The target is a protein from leotiomyceta containing an oxidoreductase FAD/NAD(P)-binding domain: MPIGEEIEIRGPTGDIVYNGNGMFVIEGKQMTFEKVNLVLGGSGITPGYALIARVLLSAGDKTELRVVDANKTEGDILLHESLDEFEKDHGEQLKVTHVLSHPSEKWKGKKGHVNADILKEALFAPGEDTVVFLCGPPTMIQKAVLPALRDWGFTEEKNVFGF

The starting binder is a nanobody (VHH): EVQLVESGGGLVQTGGSLRLSCTASGSLSSFIVMGWYRQVPGTQYELVAGITFDEGTGYEDSVKGRFTISRDNAKNTLYLQMNSLKPEDTGMYYCAGDTGRRLRLSWGQGTQVTVSS

Co-folded model of the target and the binder:
């Protein structure tokens, strides 16, 4: 799934640094989150995977992760086996929900496009210690994800950031 | 900050092969994940192949069986072996990686691959 030139015009956040143990610097502001939601699509899996690995492989990092990863088909789930291994090894800390718009008949996971019901089932709810990071197709983010998160109680530039 | 430089692109006939290289200015092992992206002008970037720090790999369906991603940390180089090339593989190919410290990919400058009929 392409991430094209829309990345170059990026949303409200520019520079996000993870310092471990839930500590982020987002556009120069230090913020700490214990519960991190990732909503990813297509090529967004690459930077999403990097954060997941950084958290899970760091000794003493207790940050909890919930991931929604949206793709067309099973074959489009890049790094699927690597994410499965993390989930097996760190299942209390990481949970991944794959959403496929065009799955095979054998697919047992979520079908369709990301929507409010999927997000509420898969992610941590809004709270002082909860954040959502977004990386994926602009249409998915702007038309489906951001409206659902806003209606659920998340606030852009407070606890929802694109990357 | 580690810089990435691609090479190995060029003009090749349908059915041919190319090997792309991506050399890092620092330690390639600092990247938790790396990948090759491609773009046909006027289109969005697409992740063609990815490789994790522990050698897990993933491929877009249209290149499975034809492309192989690999890395050699001793040479600070990421590779994309491209076999059985098709005209639709034509595009600018970019190496990219993420150390996990910044929620943003580091990108190379790209190398052009053109597959002629």
């Amino acid at each position: 799934m392409p991430i094209g030139e829309e990345i170059e015009i990026r949303g409200p956040t520019g520079d996000i640094v993870y310092n471990g143990n839930g500590m982020f610097v987002i556009e120069g502001k230090q913020m700490t989150f214990e519960k991190v939601n990732l909503v990813l699509g297509g090529s967004g899996i690459t930077p999403g995977y990097a954060l997941i690995a950084r958290v899970l492989l760091s000794a003493g990092d207790k940050t909890e992760l919930r991931v929604v990863d949206a793709n067309k088909t099973e074959g489009d789930i890049l790094l699927h086996e690597s994410l499965d291994e993390f989930e097996k090894d760190h299942g209390e800390q990481l949970k991944v929900t794959h959403v496929l718009s065009h799955p095979s008949e054998k697919w047992k996971g979520k079908k369709g496009h990301v929507n409010a019901d999927i997000l509420k089932e898969a992610l941590f709810a809004p709270g002082e210690d909860t954040v959502v990071f977004l990386c994926g197709p602009p249409t998915m983010i702007q038309k489906a994800v951001l409206p659902a998160l806003r209606d659920w109680g998340f606030t852009e530039e407070k606890n929802v950031f694109g990357f | 900050e580690v810089q990435l430089v691609e090479s190995g692109g060029g003009l090749v006939q349908t059915g041919g092969s190319l090997r792309l290289s991506c050399t890092a200015s620092g330690s390639l092992s600092s990247f938790i994940v790396m990948g090759w992206y491609r773009q046909v002008p006027g289109t969005q970037y697409e992740l063609v192949a990815g490789i994790t720090f522990d050698e897990g790999t993933g491929y877009e369906d249209s290149v499975k069986g034809r492309f192989t991603i690999s890395r050699d940390n001793a040479k600070n180089t990421l590779y994309l072996q491209m076999n059985s090339l098709k005209p639709e593989d034509t595009g600018m190919y970019y190496c990219a990686g993420d150390t996990g410290r910044r929620l943003r990919l580091s990108w190379g400058q790209g190398t052009q691959v053109t597959v002629s009929s």

The site spans helical target residues from Ser43 to Leu57, a stretch from Gly75 to Phe86, and a loop and strand from Asp15 to Asn19. Numbering is sequential along each chain, without an antibody scheme. All structures and binding effects are computed estimates, not measurements. Each mutant is compared with the parent, the best design up to that point.

## Mutant 1

Predicted affinity for the target improves after Gly50Leu/Leu103Thr. In CDR2, Gly50 only grazes target Leu79, whereas leucine packs against both Thr46 and Leu79, plausibly filling a gap. In CDR3, Thr103 gives up packing on target Leu51 and Phe133, but keeps the backbone pairing with Ile16 and adds a hydrogen bond to that residue's backbone. Either replacement could account for the gain, and both are carried forward.

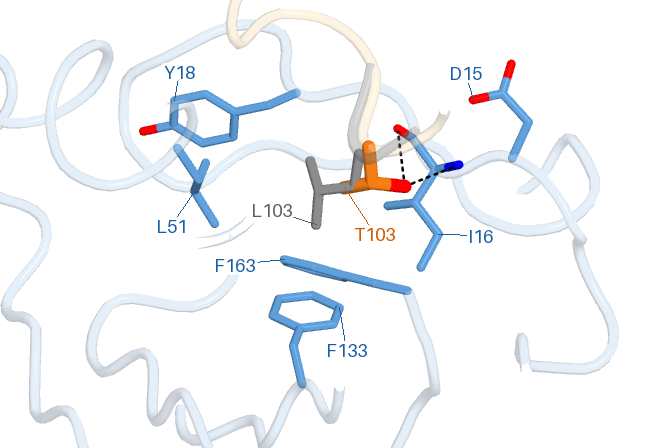
Leu103Thr near target Ile16, Leu51, Phe133 and Phe163, with the old side chain gray, the new one orange and target residues blue. Here and below, any dashes link polar atoms that lie close in one sampled model; the description keeps to bonds found in a majority of the models.

## Mutant 2

With Ile32Val/Tyr59Met, the binder is predicted to bind more tightly. The shorter Val32 in CDR1 keeps contact with target Ala50 and Ala53 but leaves Tyr49 and Arg54, while binder Val33 gains packing on Tyr49. CDR2 position 59 only brushes target Leu78 with either side chain. CDR1 may sit better against the helix, although the effects are not separated. This mutant becomes the parent.

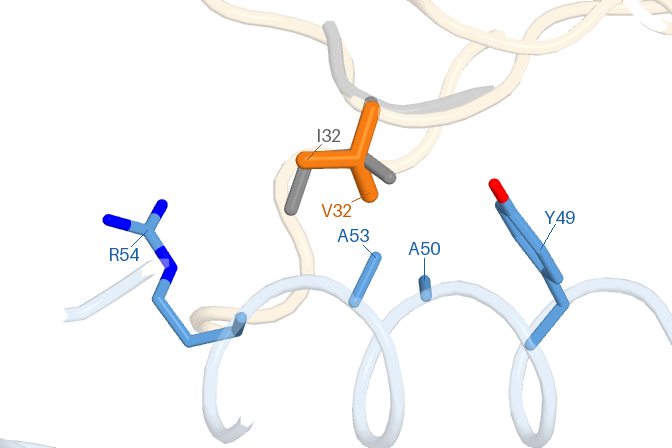
Ile32Val beside target Tyr49, Ala50, Ala53 and Arg54.

## Mutant 3

Leu50Gly/Met59Tyr is expected to leave the binder binding much less tightly. Restoring glycine removes the packing on target Thr46 and Leu79, and Tyr59 makes only glancing contact with Gly75 and Leu78. The missing leucine is the likelier cause, and contacts gained elsewhere do not compensate. The parent is retained.

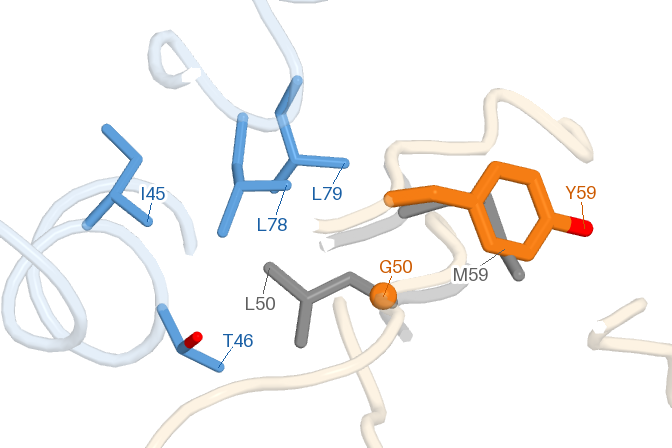
Leu50Gly/Met59Tyr with target Ile45, Thr46, Leu78 and Leu79.

## Mutant 4

Predicted affinity falls sharply after Thr52Trp. The parent's CDR2 threonine rests against target Tyr49 and Leu79, but the mutant cannot be placed reliably on the target. The indole ring is probably too large for this space, and it is not kept.

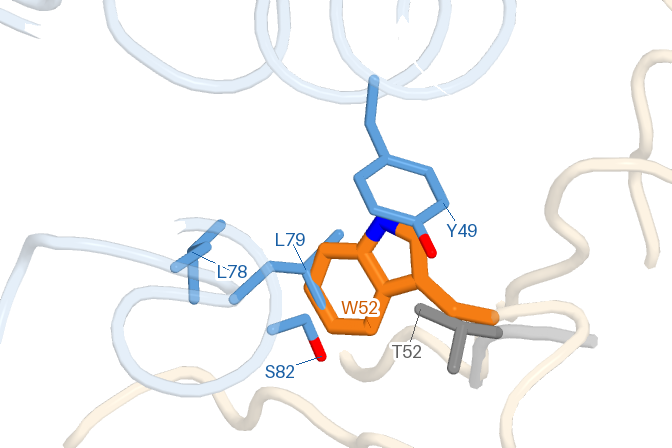
Thr52Trp laid onto the parent's pose, near target Tyr49, Leu79 and Ser82.

## Mutant 5

For Leu50Ser/Arg104Pro, the prediction is much looser binding. No dependable binding arrangement emerges. Serine is small and polar where leucine covered target Thr46 and Leu79. Binder Arg104 has no stable target contact in this parent, but proline could distort the CDR3 backbone. Either could be responsible, and both are dropped.

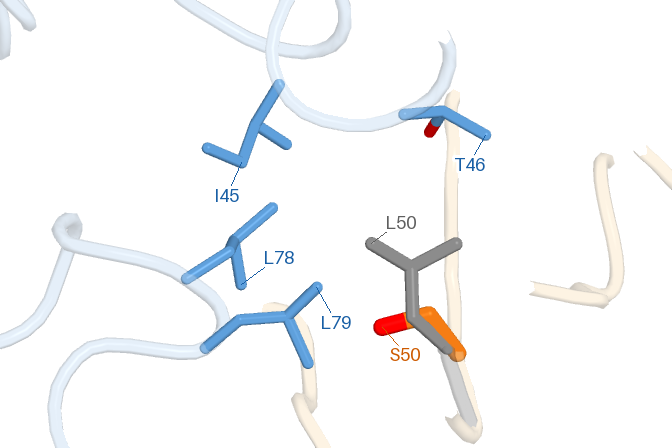
Leu50Ser laid onto the parent's pose, near target Thr46, Leu78 and Leu79.

## Mutant 6

Thr99Glu probably weakens binding, according to the prediction. This CDR3 position hydrogen-bonds to target Arg54 through its backbone both before and after, and the new carboxylate forms no salt bridge. The contacts do not explain the loss. Threonine stays.

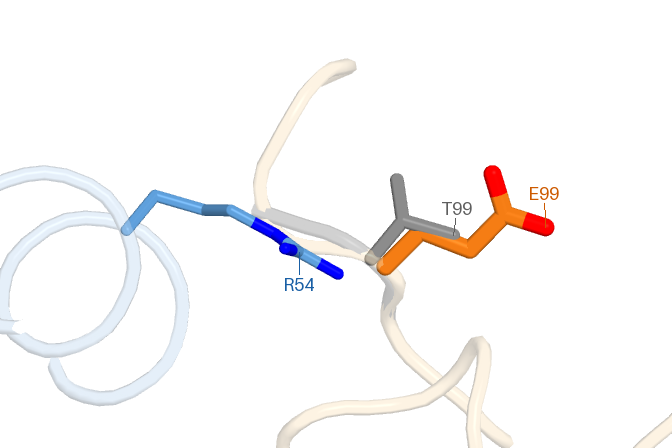
Thr99Glu beside target Arg54.

## Mutant 7

Computed affinity is greatly reduced after Thr52Tyr/Phe53Ile. In the parent, Thr52 meets target Tyr49 and Leu79, and Phe53 lies against Leu57 and Phe86. The mutant's placement is uncertain. Crowding at 52 would agree with the tryptophan result, although losing the ring at 53 may contribute. Neither replacement is kept.

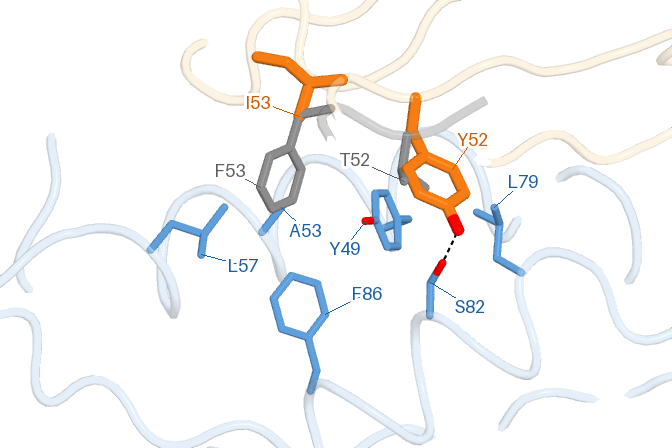
Thr52Tyr/Phe53Ile with target Tyr49, Leu57, Leu79 and Phe86.

## Mutant 8

With Asp98Ser, modelled binding is tighter. The CDR3 aspartate packs on target Ala50, which serine scarcely reaches, and binder Leu105 gains packing on Thr46. Removing a charge from beside a nonpolar surface plausibly lowers the cost of shedding water. Ser98 is carried forward into the new parent.

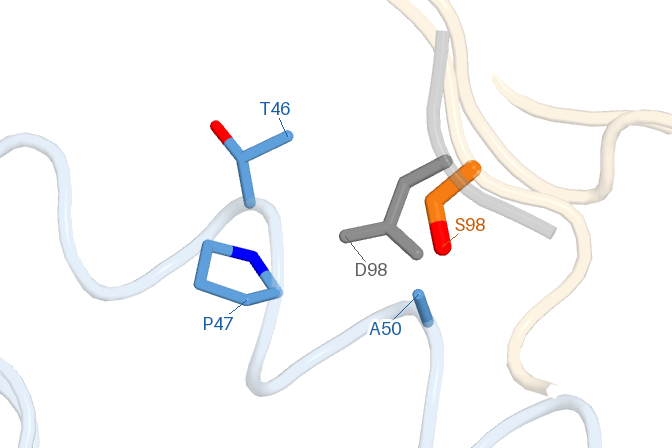
Asp98Ser near target Thr46, Pro47 and Ala50.

## Mutant 9

Thr52Phe/Leu105Met is predicted to leave binding far weaker. Phe52 retains target Tyr49 and Leu79 and also reaches Ser82, while Met105 in CDR3 meets Thr46 as leucine did. The added contact brings no net benefit. The other aromatic replacements at 52 point to bulk as the problem, though methionine is not tested separately. The parent stands.

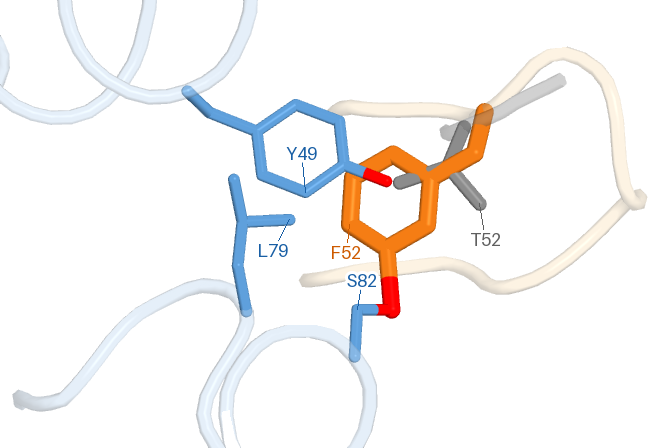
Thr52Phe against target Tyr49, Leu79 and Ser82.

## Mutant 10

Predicted affinity drops steeply after Gly100Val. The CDR3 glycine lies close to target Tyr18, Ala50, Leu51 and Arg54. Valine makes a backbone hydrogen bond to Arg54, but binder Thr103 and Arg104 lose their backbone bonds to target Ile16 and Asp15, even as Arg104 gains a salt bridge to Asp15. A branched side chain apparently pushes the loop out of alignment, so glycine stays.

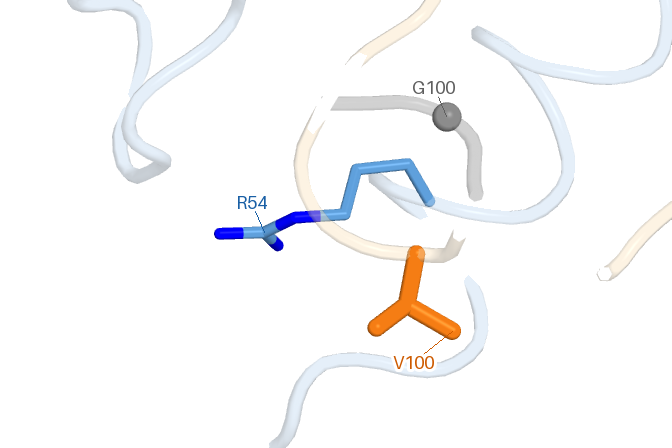
Gly100Val near target Arg54, with the parent laid onto the mutant's pose.

## Mutant 11

With Val33Leu/Leu105Ser, the binder is predicted to bind about as well as the parent. Leu33 in CDR1 keeps target Tyr49 and trades Ala50 for Thr46, while binder residues 50 and 105 both lose their packing on Thr46. The new contact may offset those losses. Neither replacement is carried forward.

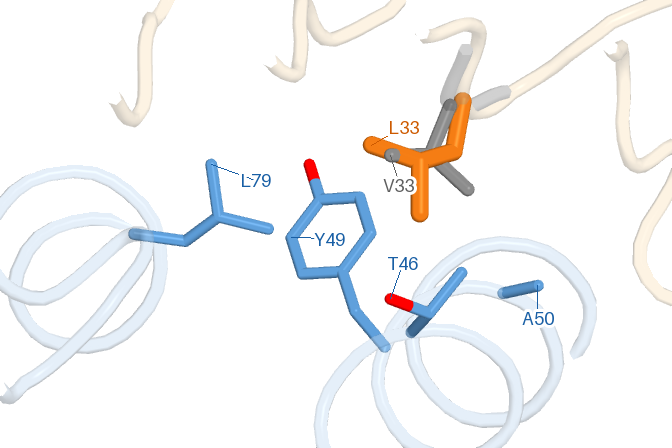
Val33Leu with target Thr46, Tyr49 and Ala50.

## Mutant 12

Val33Tyr is expected to loosen binding considerably. Tyrosine adds target Thr46 to valine's contacts with Tyr49 and Ala50. However, the binder loses the Tyr37 hydrogen bond and Leu50 packing at target Thr46, along with Leu47 packing at target Leu78. The ring seems to displace its neighbours, and it is not kept.

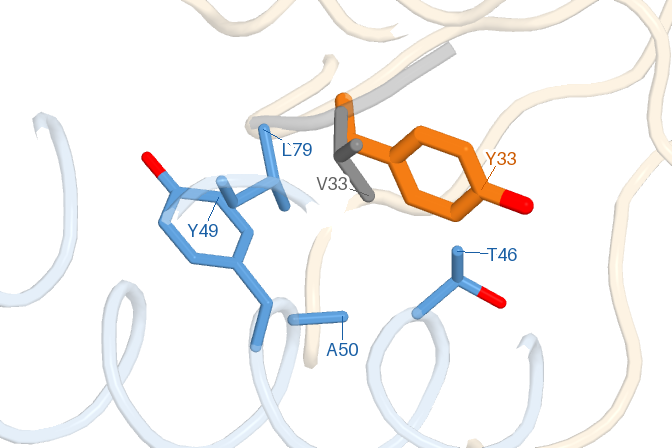
Val33Tyr with target Thr46, Tyr49, Ala50 and Leu79.

## Mutant 13

Modelled affinity is reduced after Val33Ala/Thr103Ile. Ala33 only skims the helix that valine packed against. Ile103 reaches additional target residues, Tyr18, Phe24 and Leu51, and keeps the backbone pairing with Ile16, but lacks threonine's extra hydrogen bond. The added nonpolar contact apparently does not cover these losses, and the parent is unchanged.

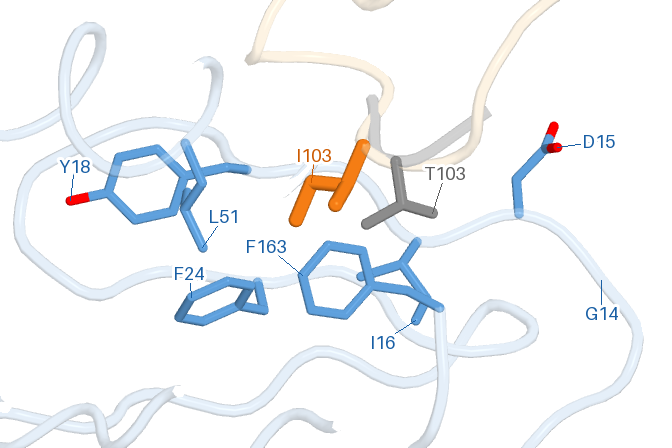
Thr103Ile among target Ile16, Tyr18, Phe24, Leu51 and Phe163.

## Mutant 14

For Phe53Tyr/Thr57Ile, predicted binding is much like the parent's. Tyr53 preserves the ring packing on target Leu57 and Phe86, and CDR2 position 57 remains at the fringe of target Leu79. The similar contacts fit the similar outcome, and the parent is retained.

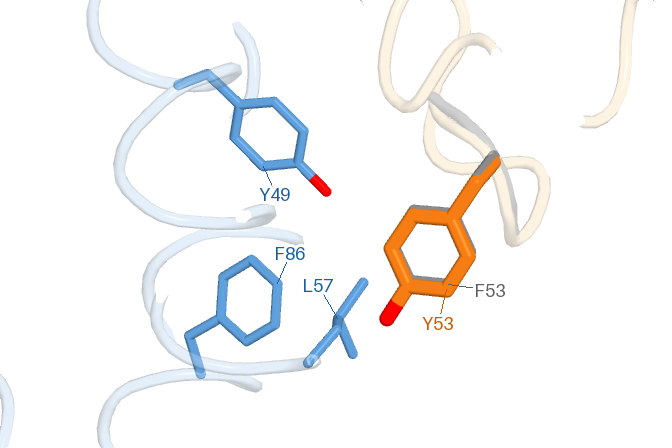
Phe53Tyr near target Tyr49, Leu57 and Phe86.

## Mutant 15

Phe53Asn/Arg104Pro leaves the binder with much weaker predicted binding. The small, polar Asn53 loses target Leu57 and Phe86. Pro104, which has no backbone NH, loses the packing and backbone bond that arginine makes with target Asp15 in this parent. The binder shifts, and its Thr103 no longer packs on target Ile16. Both replacements plausibly contribute, and both are dropped.

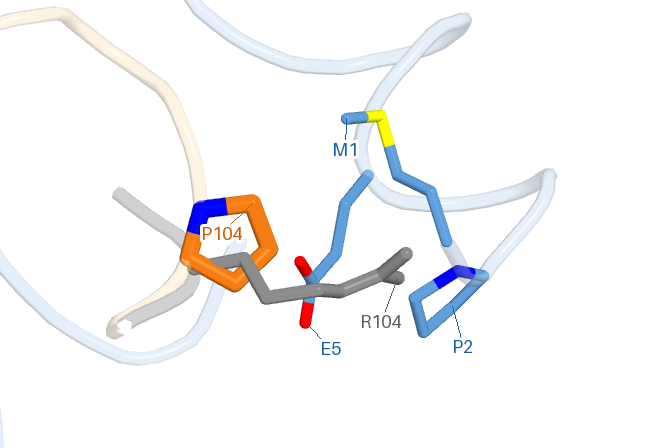
Arg104Pro near target Met1, Pro2 and Glu5, with the parent laid onto the mutant's pose.

## Mutant 16

Predicted affinity is far lower after Thr57Pro/Thr103Val. Valine resembles threonine in shape and still packs on target Ile16 and Phe163, but has no hydroxyl for the extra bond to Ile16. Pro57 loses a marginal contact with target Leu79 and may bend CDR2. The binder moves, taking its Phe53 off target Leu57 and Phe86. The two effects cannot be separated, and the parent stands.

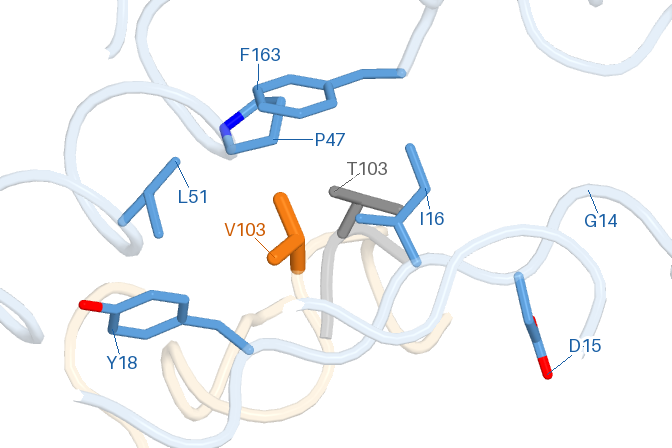
Thr103Val near target Asp15, Ile16 and Phe163.

## Mutant 17

With Leu50Val/Gly58Phe, computed binding is much looser. Leu50 in this parent spans target Thr46, Leu78 and Leu79, whereas valine reaches only Leu79. Phe58 in CDR2 packs on target Leu78, but binder Lys64 and Thr103 lose hydrogen bonds to the target backbone at Gly75 and Ile16. Shorter reach at 50, bulk at 58, or both may be responsible. Neither is kept.

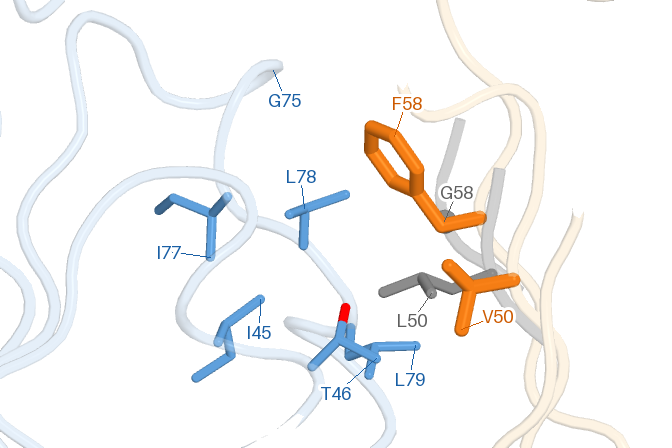
Leu50Val/Gly58Phe with target Thr46, Gly75, Leu78 and Leu79.

## Final design

The best design is mutant 8, carrying Ile32Val/Gly50Leu/Tyr59Met/Asp98Ser/Leu103Thr: EVQLVESGGGLVQTGGSLRLSCTASGSLSSFVVMGWYRQVPGTQYELVALITFDEGTGMEDSVKGRFTISRDNAKNTLYLQMNSLKPEDTGMYYCAGSTGRRTRLSWGQGTQVTVSS

It is predicted to bind far better than the starting nanobody, with a confidently modelled interface.

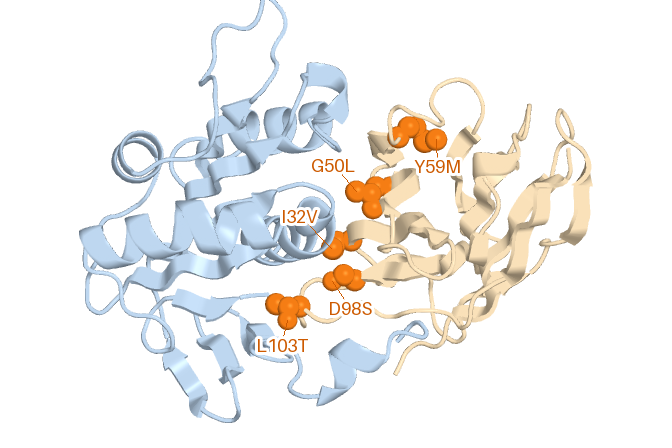
The final complex, with the target pale blue, the binder pale orange and side chains that differ from the start as orange spheres.

## What the predictions favor

Against the target helix bearing Tyr49, Ala50 and Ala53, the predictions favor compact side chains: valine at binder positions 32 and 33, threonine at 52 and an uncharged serine at 98. Larger nonpolar groups suit position 50, where leucine spans target Thr46, Leu78 and Leu79, and position 53, where phenylalanine or tyrosine covers target Leu57 and Phe86. In the framework, binder Tyr37 hydrogen-bonds to target Thr46, and binder Leu47 packs on target Ser43 and Leu78.

CDR3 is best left aligned with target Asp15 to Asn19. Backbone bonds from binder Arg101, Thr103 and Arg104 hold it there, together with a salt bridge from binder Arg102 to target Asp15. The favored designs have glycine at 100 and, at 103, a threonine able to make an additional hydrogen bond.

The predictions disfavor tryptophan at 52, tyrosine at 33, glutamate at 99 and valine at 100, each tested alone. Evidence from paired replacements also weighs against other rings at 52, smaller residues at 50, nonaromatic residues at 53, and proline at 57 or 104. Extra contact at one position is a poor trade when it disturbs neighbouring packing or the CDR3 backbone bonds.